Mutating an antibody Fv against a Steinernema glutaredoxin-like protein

The starting design is an antibody Fv that sits against the C-terminal helix and tail of a glutaredoxin-like protein from Steinernema, with one loop reaching the target's N-terminal segment. Every structure here is a model, and each reported gain, loss or lack of change is a computational estimate, not a measurement.

Target sequence: MHSLARISQAVSISGIRRFSSAAPTKLQFQLVTSDHCSLCFHFKKHFGNYVSSRGLDWTLQEVDIQSDKDLFEKYKYDIPVLLLDGNLVLKHRFSRILLERHLGIYEE

Starting design: VH: EVQLQQSGTVLARPGASVKMSCKASGYTFTSYLMHWVKQRPGQGLEWIGTINILLGITSYNQKFKGKAKLTAVTSASTAYMEVSSLTNEDSAVYYCTRGDLANYISLDYWGQGTSVTVSS VL: DVLMTQTPLSLPVSLGDQASISCRSSQSFDEEELYELFEWYLQKPGQSPKLLIYKVSNRYSGVPDRFSGSGSGTDFTLKISRVEAEDLGVYYCFQAVKGLTFGGGTKLEIK

In silico complex, binder last:
């Protein structure tokens, strides 16, 4: 069993949703990994540096790819894989620009 | 099959506002970014802004800040764009388009466009 | 604030001709970033734009192999080996590394 990334967000009673240029300060991502994965080590290091440099409370929940048959069949050639709420965000390597673009951060 | 169905043609007066819609189907609405693109008659394509529906993040082309406002209603799988203080320069076709950046594709499906004509 | 300059603005051809369209960015990017987010689009008359090429040279699903993309640095090229009637329309290059910027377009049309 694996956990999906959780989104800390207020539920709108009237269907009105807040939209802003600021990224959420708290997110939990999943990182699909395997044992003895040097790319996974480097990914975690770069992600940690990014999060720290921006004062974000973004975390990684590591998931071994062998622990979930569906994850294995889907991502076995792509690790490390970064997921948010079950959605593919990054694969193979950390990229600041691709992470930000996937999140919709196009402004400085 | 992925579809982006946009609202119909708008005839508007200068100074008014228009709010147009983009209804998504055939995929999980919150899993993808939605972009909006402007095309004036006989002209090229110009990015207006982007919304991350899951996270509630919006980004705008500086040219359109204060001019365009992007929102979405997740329960209706619908993105919206409001263009305010209309002038002749706002007469255009407006597209919604989505991306699949995990696979390095910025704009993989496009709506049919909403034509806006601003006349005095 | 990236400008994407396409040449030519209009490209008249006969069916069966080879066509070549150039796109130049006003800024040099890290090649890995630009290569990941550089694309070509075709807008046929009366239609919405459609993706042709992503990551500089990868054809999108259903795009014929007569289309090829190439380039590096600030200079990129789309080639059509044998133009068919269905290829007529306006071609746009596109980058998403700094904002989202389209080229000005190149109209492929019959002589």
């Amino acid at each position: 069993m694996h956990s999906l990334a959780r989104i800390s967000q207020a539920v709108s009673i009237s269907g009105i949703r807040r939209f802003s240029s600021a990224a959420p300060t708290k997110l939990q991502f999943q990182l699909v990994t395997s044992d003895h994965c040097s790319l996974c080590f480097h990914f975690k290091k770069h992600f940690g540096n990014y999060v720290s440099s921006r004062g974000l409370d973004w975390t990684l929940q590591e998931v071994d790819i062998q622990s979930d048959k569906d994850l294995f069949e889907k991502y076995k050639y792509d690790i490390p894989v970064l997921l948010l709420d079950g959605n593919l965000v990054l694969k193979h390597r950390f990229s600041r620009i691709l992470l930000e673009r996937h999140l919709g951060i196009y402004e400085e | 099959e992925v579809q982006l169905q946009q609202s119909g043609t708008v005839l508007a007066r200068p100074g008014a506002s228009v709010k147009m819609s983009c209804k998504a189907s055939g995929y999980t609405f919150t899993s993808y970014l939605m972009h909006w693109v402007k095309q004036r008659p006989g002209q090229g394509l110009e990015w207006i802004g982007t919304i991350n529906i899951l996270l509630g993040i919006t980004s705008y082309n500086q040219k359109f800040k204060g001019k365009a406002k992007l929102t979405a209603v997740t329960s209706a799988s619908t993105a919206y764009m409001e263009v305010s203080s209309l002038t002749n320069e706002d007469s255009a076709v407006y597209y919604c388009t989505r991306g699949d950046l995990a696979n390095y594709i910025s704009l993989d499906y496009w709506g049919q466009g909403t034509s806006v004509t601003v006349s005095s | 604030d990236v400008l994407m300059t396409q040449t030519p603005l209009s490209l008249p051809v006969s069916l069966g001709d080879q066509a070549s369209i150039s796109c130049r960015s006003s800024q040099s990017f890290d090649e890995e970033e630009l290569y990941e987010l550089f694309e070509w689009y075709l807008q046929k008359p009366g239609q919405s734009p459609k993706l042709l090429i992503y990551k500089v040279s990868n054809r999108y699903s259903g795009v014929p192999d007569r289309f090829s993309g190439s380039g590096s640095g600030t200079d990129f090229t789309l080639k059509i080996s044998r133009v068919e009637a269905e290829d007529l329309g306006v071609y746009y290059c596109f980058q998403a590394v700094k904002g989202l910027t389209f080229g000005g377009g190149t109209k492929l049309e019959i002589k």

Numbering is sequential along each chain, with no antibody scheme. Binder residues carry VH or VL, and all others belong to the target.

The target's Tyr106 rests among VH His35, VH Trp47, VH Thr50 and VL Leu100. CDR-H2 runs past Arg17, Phe19 and Ser20 and hydrogen-bonds to the backbone of Leu103, Gly104 and Tyr106, while VH Lys65 pairs with Glu107. CDR-H3 and the VL loops meet the helix around Leu98 and Arg101. Each mutant is made from, and compared with, the best design so far, called the parent.

1. What does VH T50V do in CDR-H2? It is predicted to impair binding. Valine lies against Tyr106 as threonine does, and VH Leu101 even gains a backbone hydrogen bond to His102, so the contacts do not explain the loss. The two side chains are similar in shape, which suggests that the hydroxyl matters here.

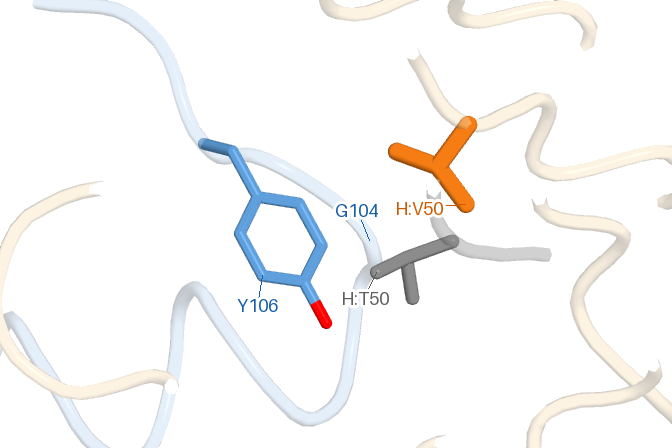
VH T50V beside Gly104 and Tyr106, with the old side chain gray, the new one orange and target residues blue. These views use one predicted model apiece and draw its polar contacts as dashes; the text goes by what most predictions agree on, which may be fewer bonds.

2. How does VL E36D fare in CDR-L1? The calculation disfavors it. The glutamate only grazes Leu98, whereas the shorter aspartate forms a salt bridge with Arg93, as does VL Glu32. The new contacts leave the result unexplained, though exposed salt bridges often yield little because both charges must give up water.

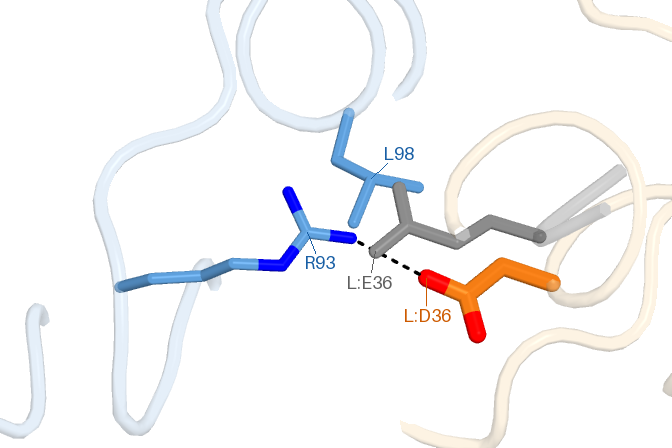
VL E36D with Arg93 and Leu98.

3. What happens with VH L54W/L55V and VL K98Y? Predicted binding is essentially unchanged. VH Trp54 keeps the backbone hydrogen bond to Arg17 and adds contact with Leu84 and Asp85. The smaller VH Val55 retains Leu84 but gives up Leu27 and Leu103, and VL Tyr98 stays as marginal to Arg101 as the lysine. Gains and losses may cancel.

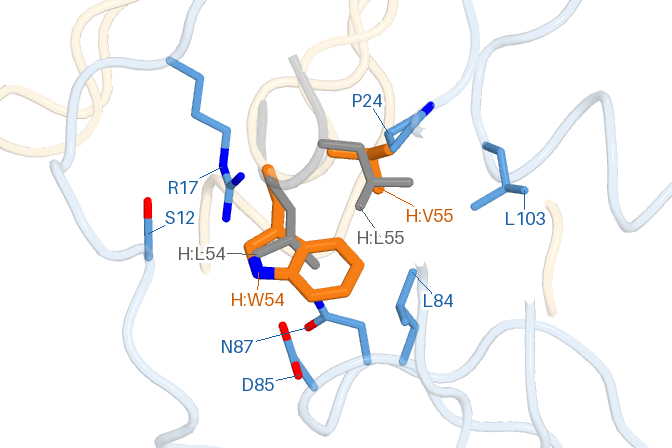
VH L54W/L55V near Arg17, Leu84, Asp85 and Leu103.

4. What is the effect of VH H35L/L54M with VL E36Q? This mutant comes out behind in the prediction. VH Leu35 loses the histidine's contact with Tyr106, and VH Met54 drops the backbone bond to Arg17, only brushing Asp85. VL Gln36 moves against Leu98, while VH Leu101 leaves Arg101. Removing a ring beside Tyr106 is a plausible cost, but that mutation is not isolated.

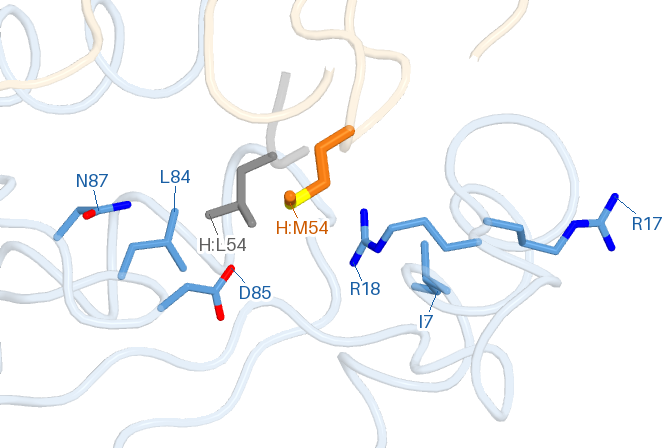
VH L54M near Arg17, Leu84 and Asp85.

5. How does VH S31A/S59I/N103E compare with the parent? It is disfavored by the calculation. VH Ala31 cannot keep the serine's hydrogen bond to Asn87, and VH Ile59 likewise lacks the hydroxyl that bonds to the Gly104 and Tyr106 backbone. The Fv shifts, and VH His35, VH Trp47 and VH Thr50 all lose Tyr106. A new salt bridge from VH Glu103 to Lys91 apparently cannot compensate.

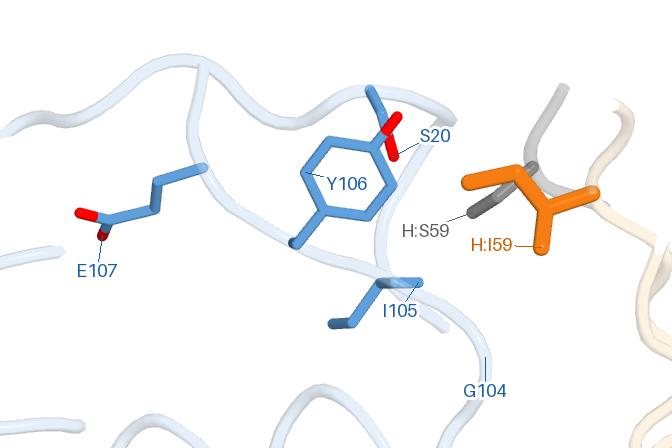
VH S59I beside Gly104, Tyr106 and Glu107.

6. What does VL A96W do in CDR-L3? The mutation is predicted to impair binding. Alanine hydrogen-bonds to Arg101 through its backbone, and tryptophan trades that bond for side-chain contact. VH Lys65 also ends up near the like-charged Arg17. The large ring probably disturbs a close approach that a methyl group allows.

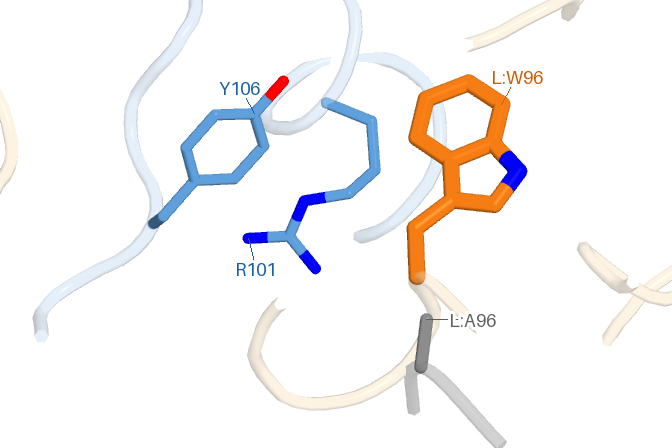
VL A96W with Arg101 and Tyr106.

7. What follows from VH N103V with VL A96I/L100A? The prediction puts it behind the parent. VL Ile96 keeps the backbone bond to Arg101 and touches Tyr106, but VL Ala100 is too short to replace the leucine against that ring. VH Val103 loses a faint contact with Lys91, and VH Ile51 and VH Thr58 release Phe19. Any of the three mutations could be responsible.

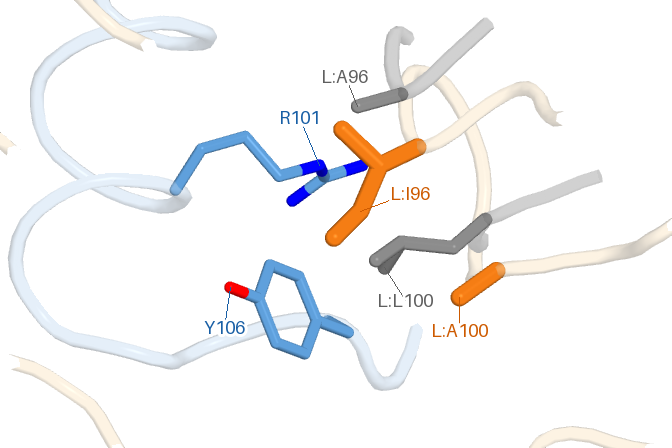
VL A96I/L100A with Arg101 and Tyr106.

8. Where does VH N52K/L55F with VL L37M stand? It is strongly disfavored by the calculation, which cannot place the Fv reliably. In the parent, VH Asn52 hydrogen-bonds to the Leu103 backbone, VH Leu55 nestles among Leu27, Leu84 and Leu103, and VL Leu37 covers Leu98. A long charged chain and a rigid ring may crowd the Leu103 patch, but without a dependable pose this is conjecture.

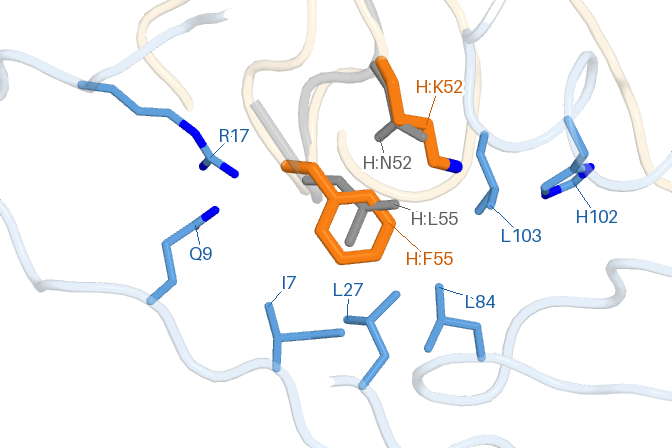
VH N52K/L55F laid onto the parent's pose, near Leu27, Leu84 and Leu103.

9. What about VH L33D/I51R/Y104F? It is predicted to impair binding severely, and no trustworthy pose emerges. The parent sets VH Leu33 against His102 and Gly104, VH Ile51 against Phe19 and VH Tyr104 against Leu98. Putting charges at two nonpolar contacts is a likely cause, although the loss of the tyrosine hydroxyl may contribute.

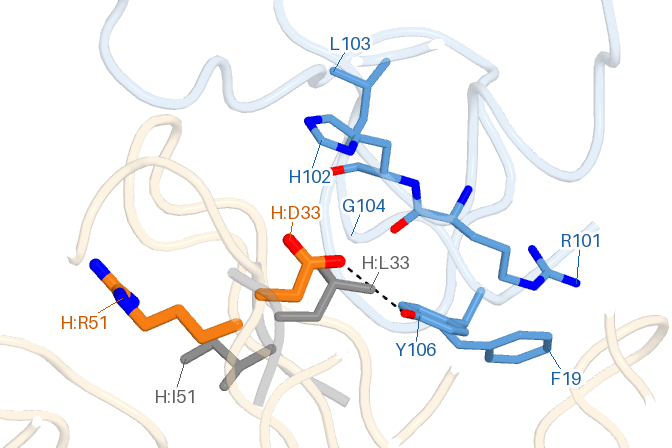
VH L33D/I51R near Phe19, His102 and Gly104.

10. How does CDR-H2 respond to VH L54R/I57P/S59T? The mutant comes out behind in the prediction, in a shifted pose. VH Arg54 exchanges the backbone bond to Arg17 for a salt bridge with Asp85. VH Pro57 loses the isoleucine's contacts with Ala23, Pro24 and Ile105. VH Thr59 still touches Tyr106 and Glu107 but no longer bonds to the tail's backbone, despite its hydroxyl. These losses seem to outweigh the new charge pair.

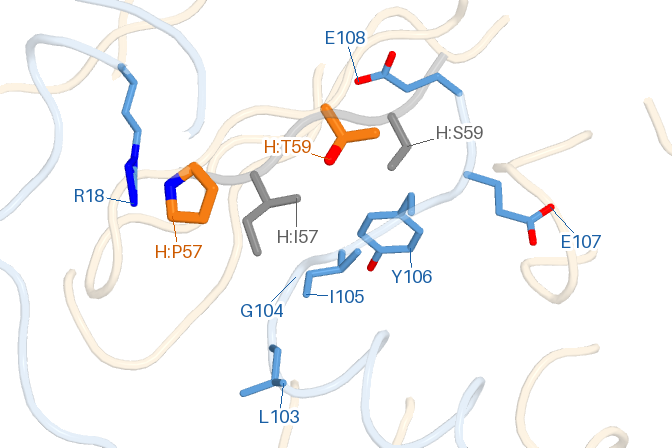
VH I57P/S59T beside Gly104, Ile105, Tyr106 and Glu107.

11. What comes of VH I57N/N103F with VL G99L? The calculation disfavors the combination. VH Asn57 swaps nonpolar contacts for hydrogen bonds to the Leu103 and Gly104 backbone. VH Phe103 finds no lasting partner, and VL Leu99, like the glycine, only skims Arg101 and Tyr106. VH His35 and VH Trp47 lose Tyr106, so the added bonds may come at the expense of that ring's seat.

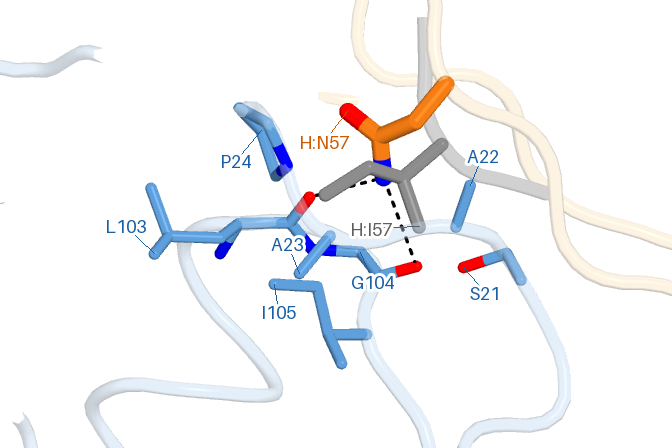
VH I57N near Ala23, Pro24, Leu103, Gly104 and Ile105.

12. And VL G99L by itself? It is predicted to impair binding. The leucine now presses against Tyr106, but Glu107 loses its contact with VH Ser59, its hydrogen bond to the VH Tyr60 backbone and its salt bridge with VH Lys65. Both mutants with this leucine disturb the tail's contacts, suggesting that glycine leaves room the tail needs.

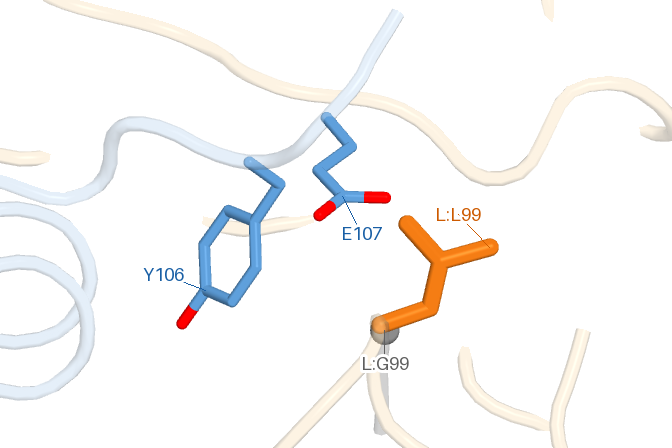
VL G99L with Tyr106 and Glu107.

13. What does VH L101K do in CDR-H3? It is predicted to improve binding, and this mutant becomes the parent. The leucine touches Arg101, whereas the lysine lies along His102 and hydrogen-bonds to it through its own backbone. VH Tyr104 gains contact with His102 and a bond to the Leu98 backbone, and VL Glu33 reaches Leu98. With no new salt bridge to the target, the benefit probably comes from better seating on the helix.

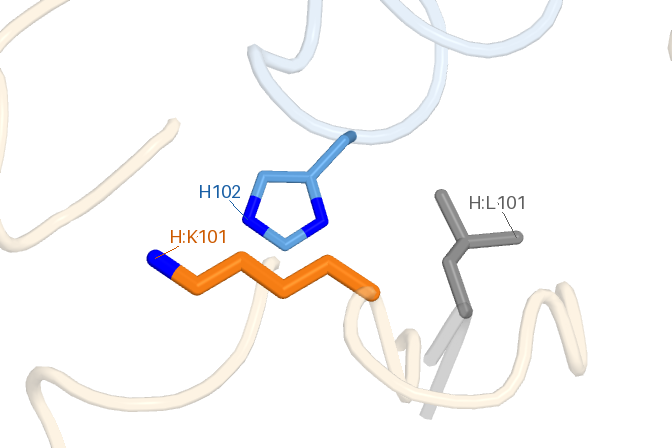
VH L101K beside His102, with the earlier design laid onto the mutant's pose.

14. How does VH G56M with VL A96F/L100F fare? It comes out far behind in the prediction. VH Met56 loses the glycine's backbone-to-backbone hydrogen bond with Phe19. Both phenylalanines contact Arg101, while VL Phe96 keeps its backbone bond and VL Phe100 still meets Tyr106. Yet the Fv shifts, and VH Asn52 no longer rests against Leu103. Added bulk at three sites may force this movement.

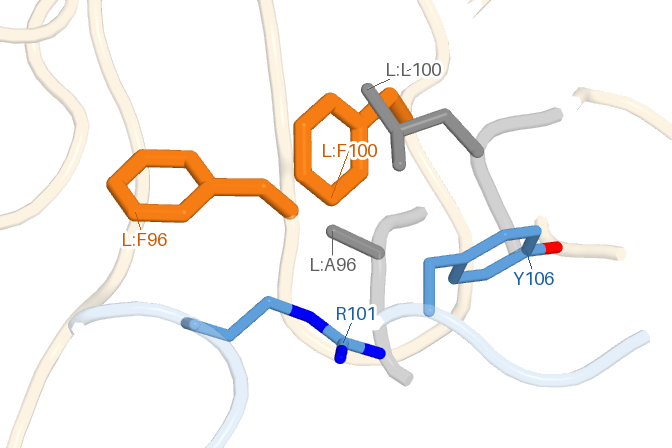
VL A96F/L100F with Arg101 and Tyr106.

15. What is the effect of VH L54Y? The calculation finds it about neutral. In this parent the leucine only grazes Thr25 and Asp85, while tyrosine leans on Pro24 and hydrogen-bonds to Asp85. That bond may do little more than replace bonds to water. The mutation is not kept at this step.

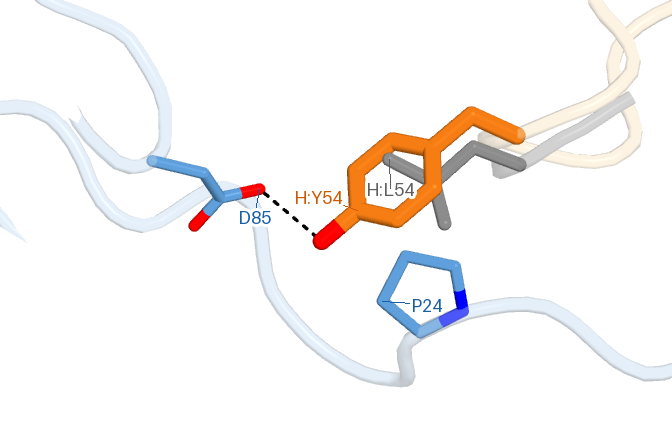
VH L54Y with Pro24 and Asp85.

16. What happens with VH T50S/L54K and VL K98D? The mutant comes out level in the prediction, so the parent stays. VH Ser50 keeps both a hydroxyl and the Tyr106 contact, consistent with the idea raised by VH T50V. VH Lys54 forms a salt bridge with Asp85, and VL Asp98 remains peripheral to Arg101, so its charge reversal may matter little.

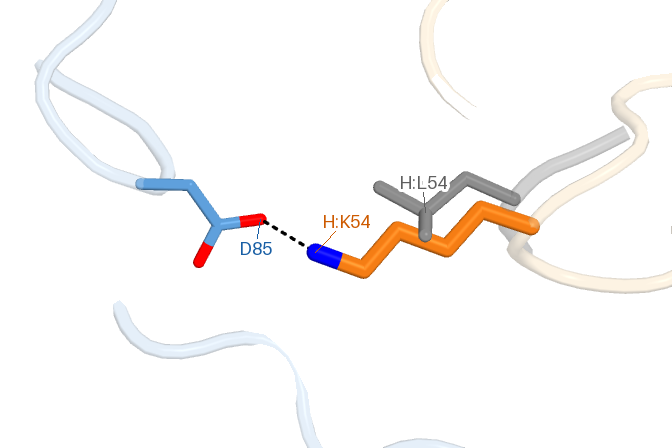
VH L54K with Asp85.

17. What does VH I53P do? Predicted binding hardly changes, and the parent is retained. Isoleucine makes only glancing contact with Phe19, and proline has no lasting target contact. There is little to lose here, and CDR-H2 appears to tolerate the more constrained backbone.

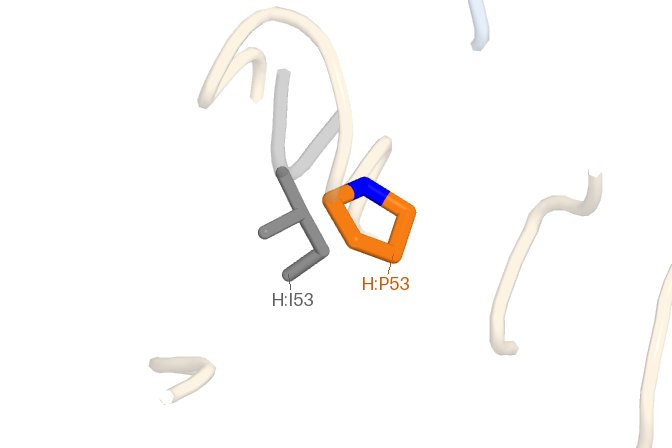
VH I53P, with no target residue near enough to draw.

18. How does VH I53P/L54Y/T58I compare with the parent? It is favored by the calculation and is carried forward. VH Pro53 stays clear of the target, and VH Tyr54 rests against Asp85 and hydrogen-bonds to it. VH Ile58 gives up the threonine's Phe19 contact and just brushes Glu107, while VH Ile57 gains Leu103. The first two mutations are neutral singly, so the gain could come from VH T58I, never tested alone, or from the combination reshaping the loop.

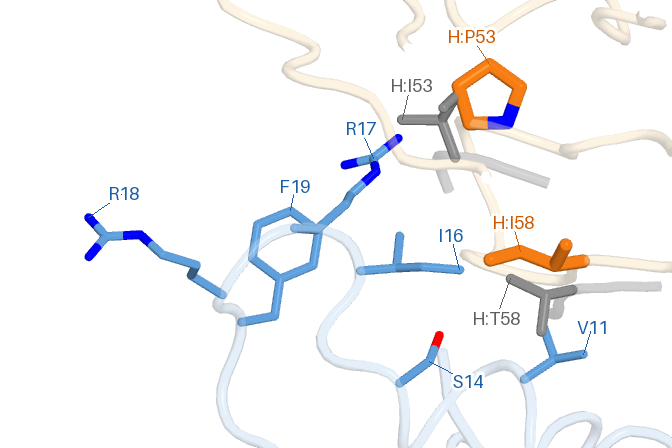
VH I53P/T58I near Arg17, Arg18 and Phe19.

The best design overall is VH I53P/L54Y/T58I/L101K with VL unchanged. It comes out far ahead of the start in the prediction, with a confidently modelled interface.

Final design: VH: EVQLQQSGTVLARPGASVKMSCKASGYTFTSYLMHWVKQRPGQGLEWIGTINPYLGIISYNQKFKGKAKLTAVTSASTAYMEVSSLTNEDSAVYYCTRGDKANYISLDYWGQGTSVTVSS VL: DVLMTQTPLSLPVSLGDQASISCRSSQSFDEEELYELFEWYLQKPGQSPKLLIYKVSNRYSGVPDRFSGSGSGTDFTLKISRVEAEDLGVYYCFQAVKGLTFGGGTKLEIK

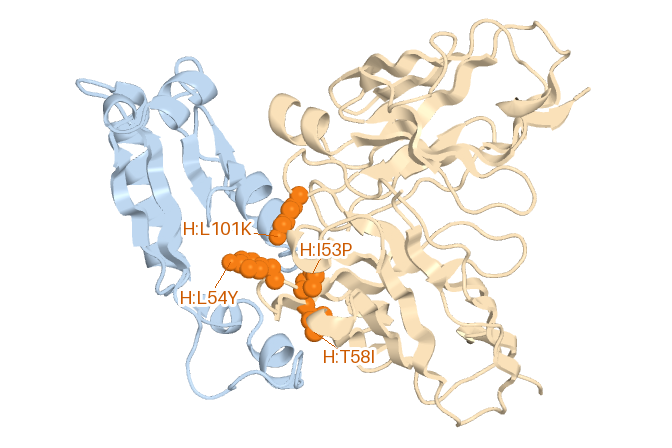
The final complex, with the target pale blue, the binder pale orange and the side chains that differ from the start as orange spheres.

The predictions favor a binder that holds the target from Leu98 to Glu107. Tyr106 sits among VH His35, VH Trp47 and VL Leu100, with a small hydroxyl-bearing residue apparently preferred at VH 50. VH Asn52 and VH Ser59 supply compact polar groups for the target's backbone, and VH Lys65 supplies a positive charge for Glu107. Aliphatic side chains at VH 33, 55 and 57 cover the Leu103 to Ile105 stretch.

On the helix, the calculation favors lysine over leucine at VH 101, with VH Tyr104 meeting Leu98 and His102 and the CDR-L3 backbone bonding to Arg101. VH 54 is more permissive, and its tyrosine bond to Asp85 accompanies a predicted gain only in combination.

The predictions argue against bulk at VL Ala96 and VL Gly99, valine at VH 50 and aspartate at VL 36. Less certainly, since these mutations come in groups, they argue against charges at VH 33, 51 and 52 and against replacing VH Gly56 or VH Ser59. Extra salt bridges at the rim bring no predicted gain in these mutants, so the close fit to the helix and tail is the feature to preserve.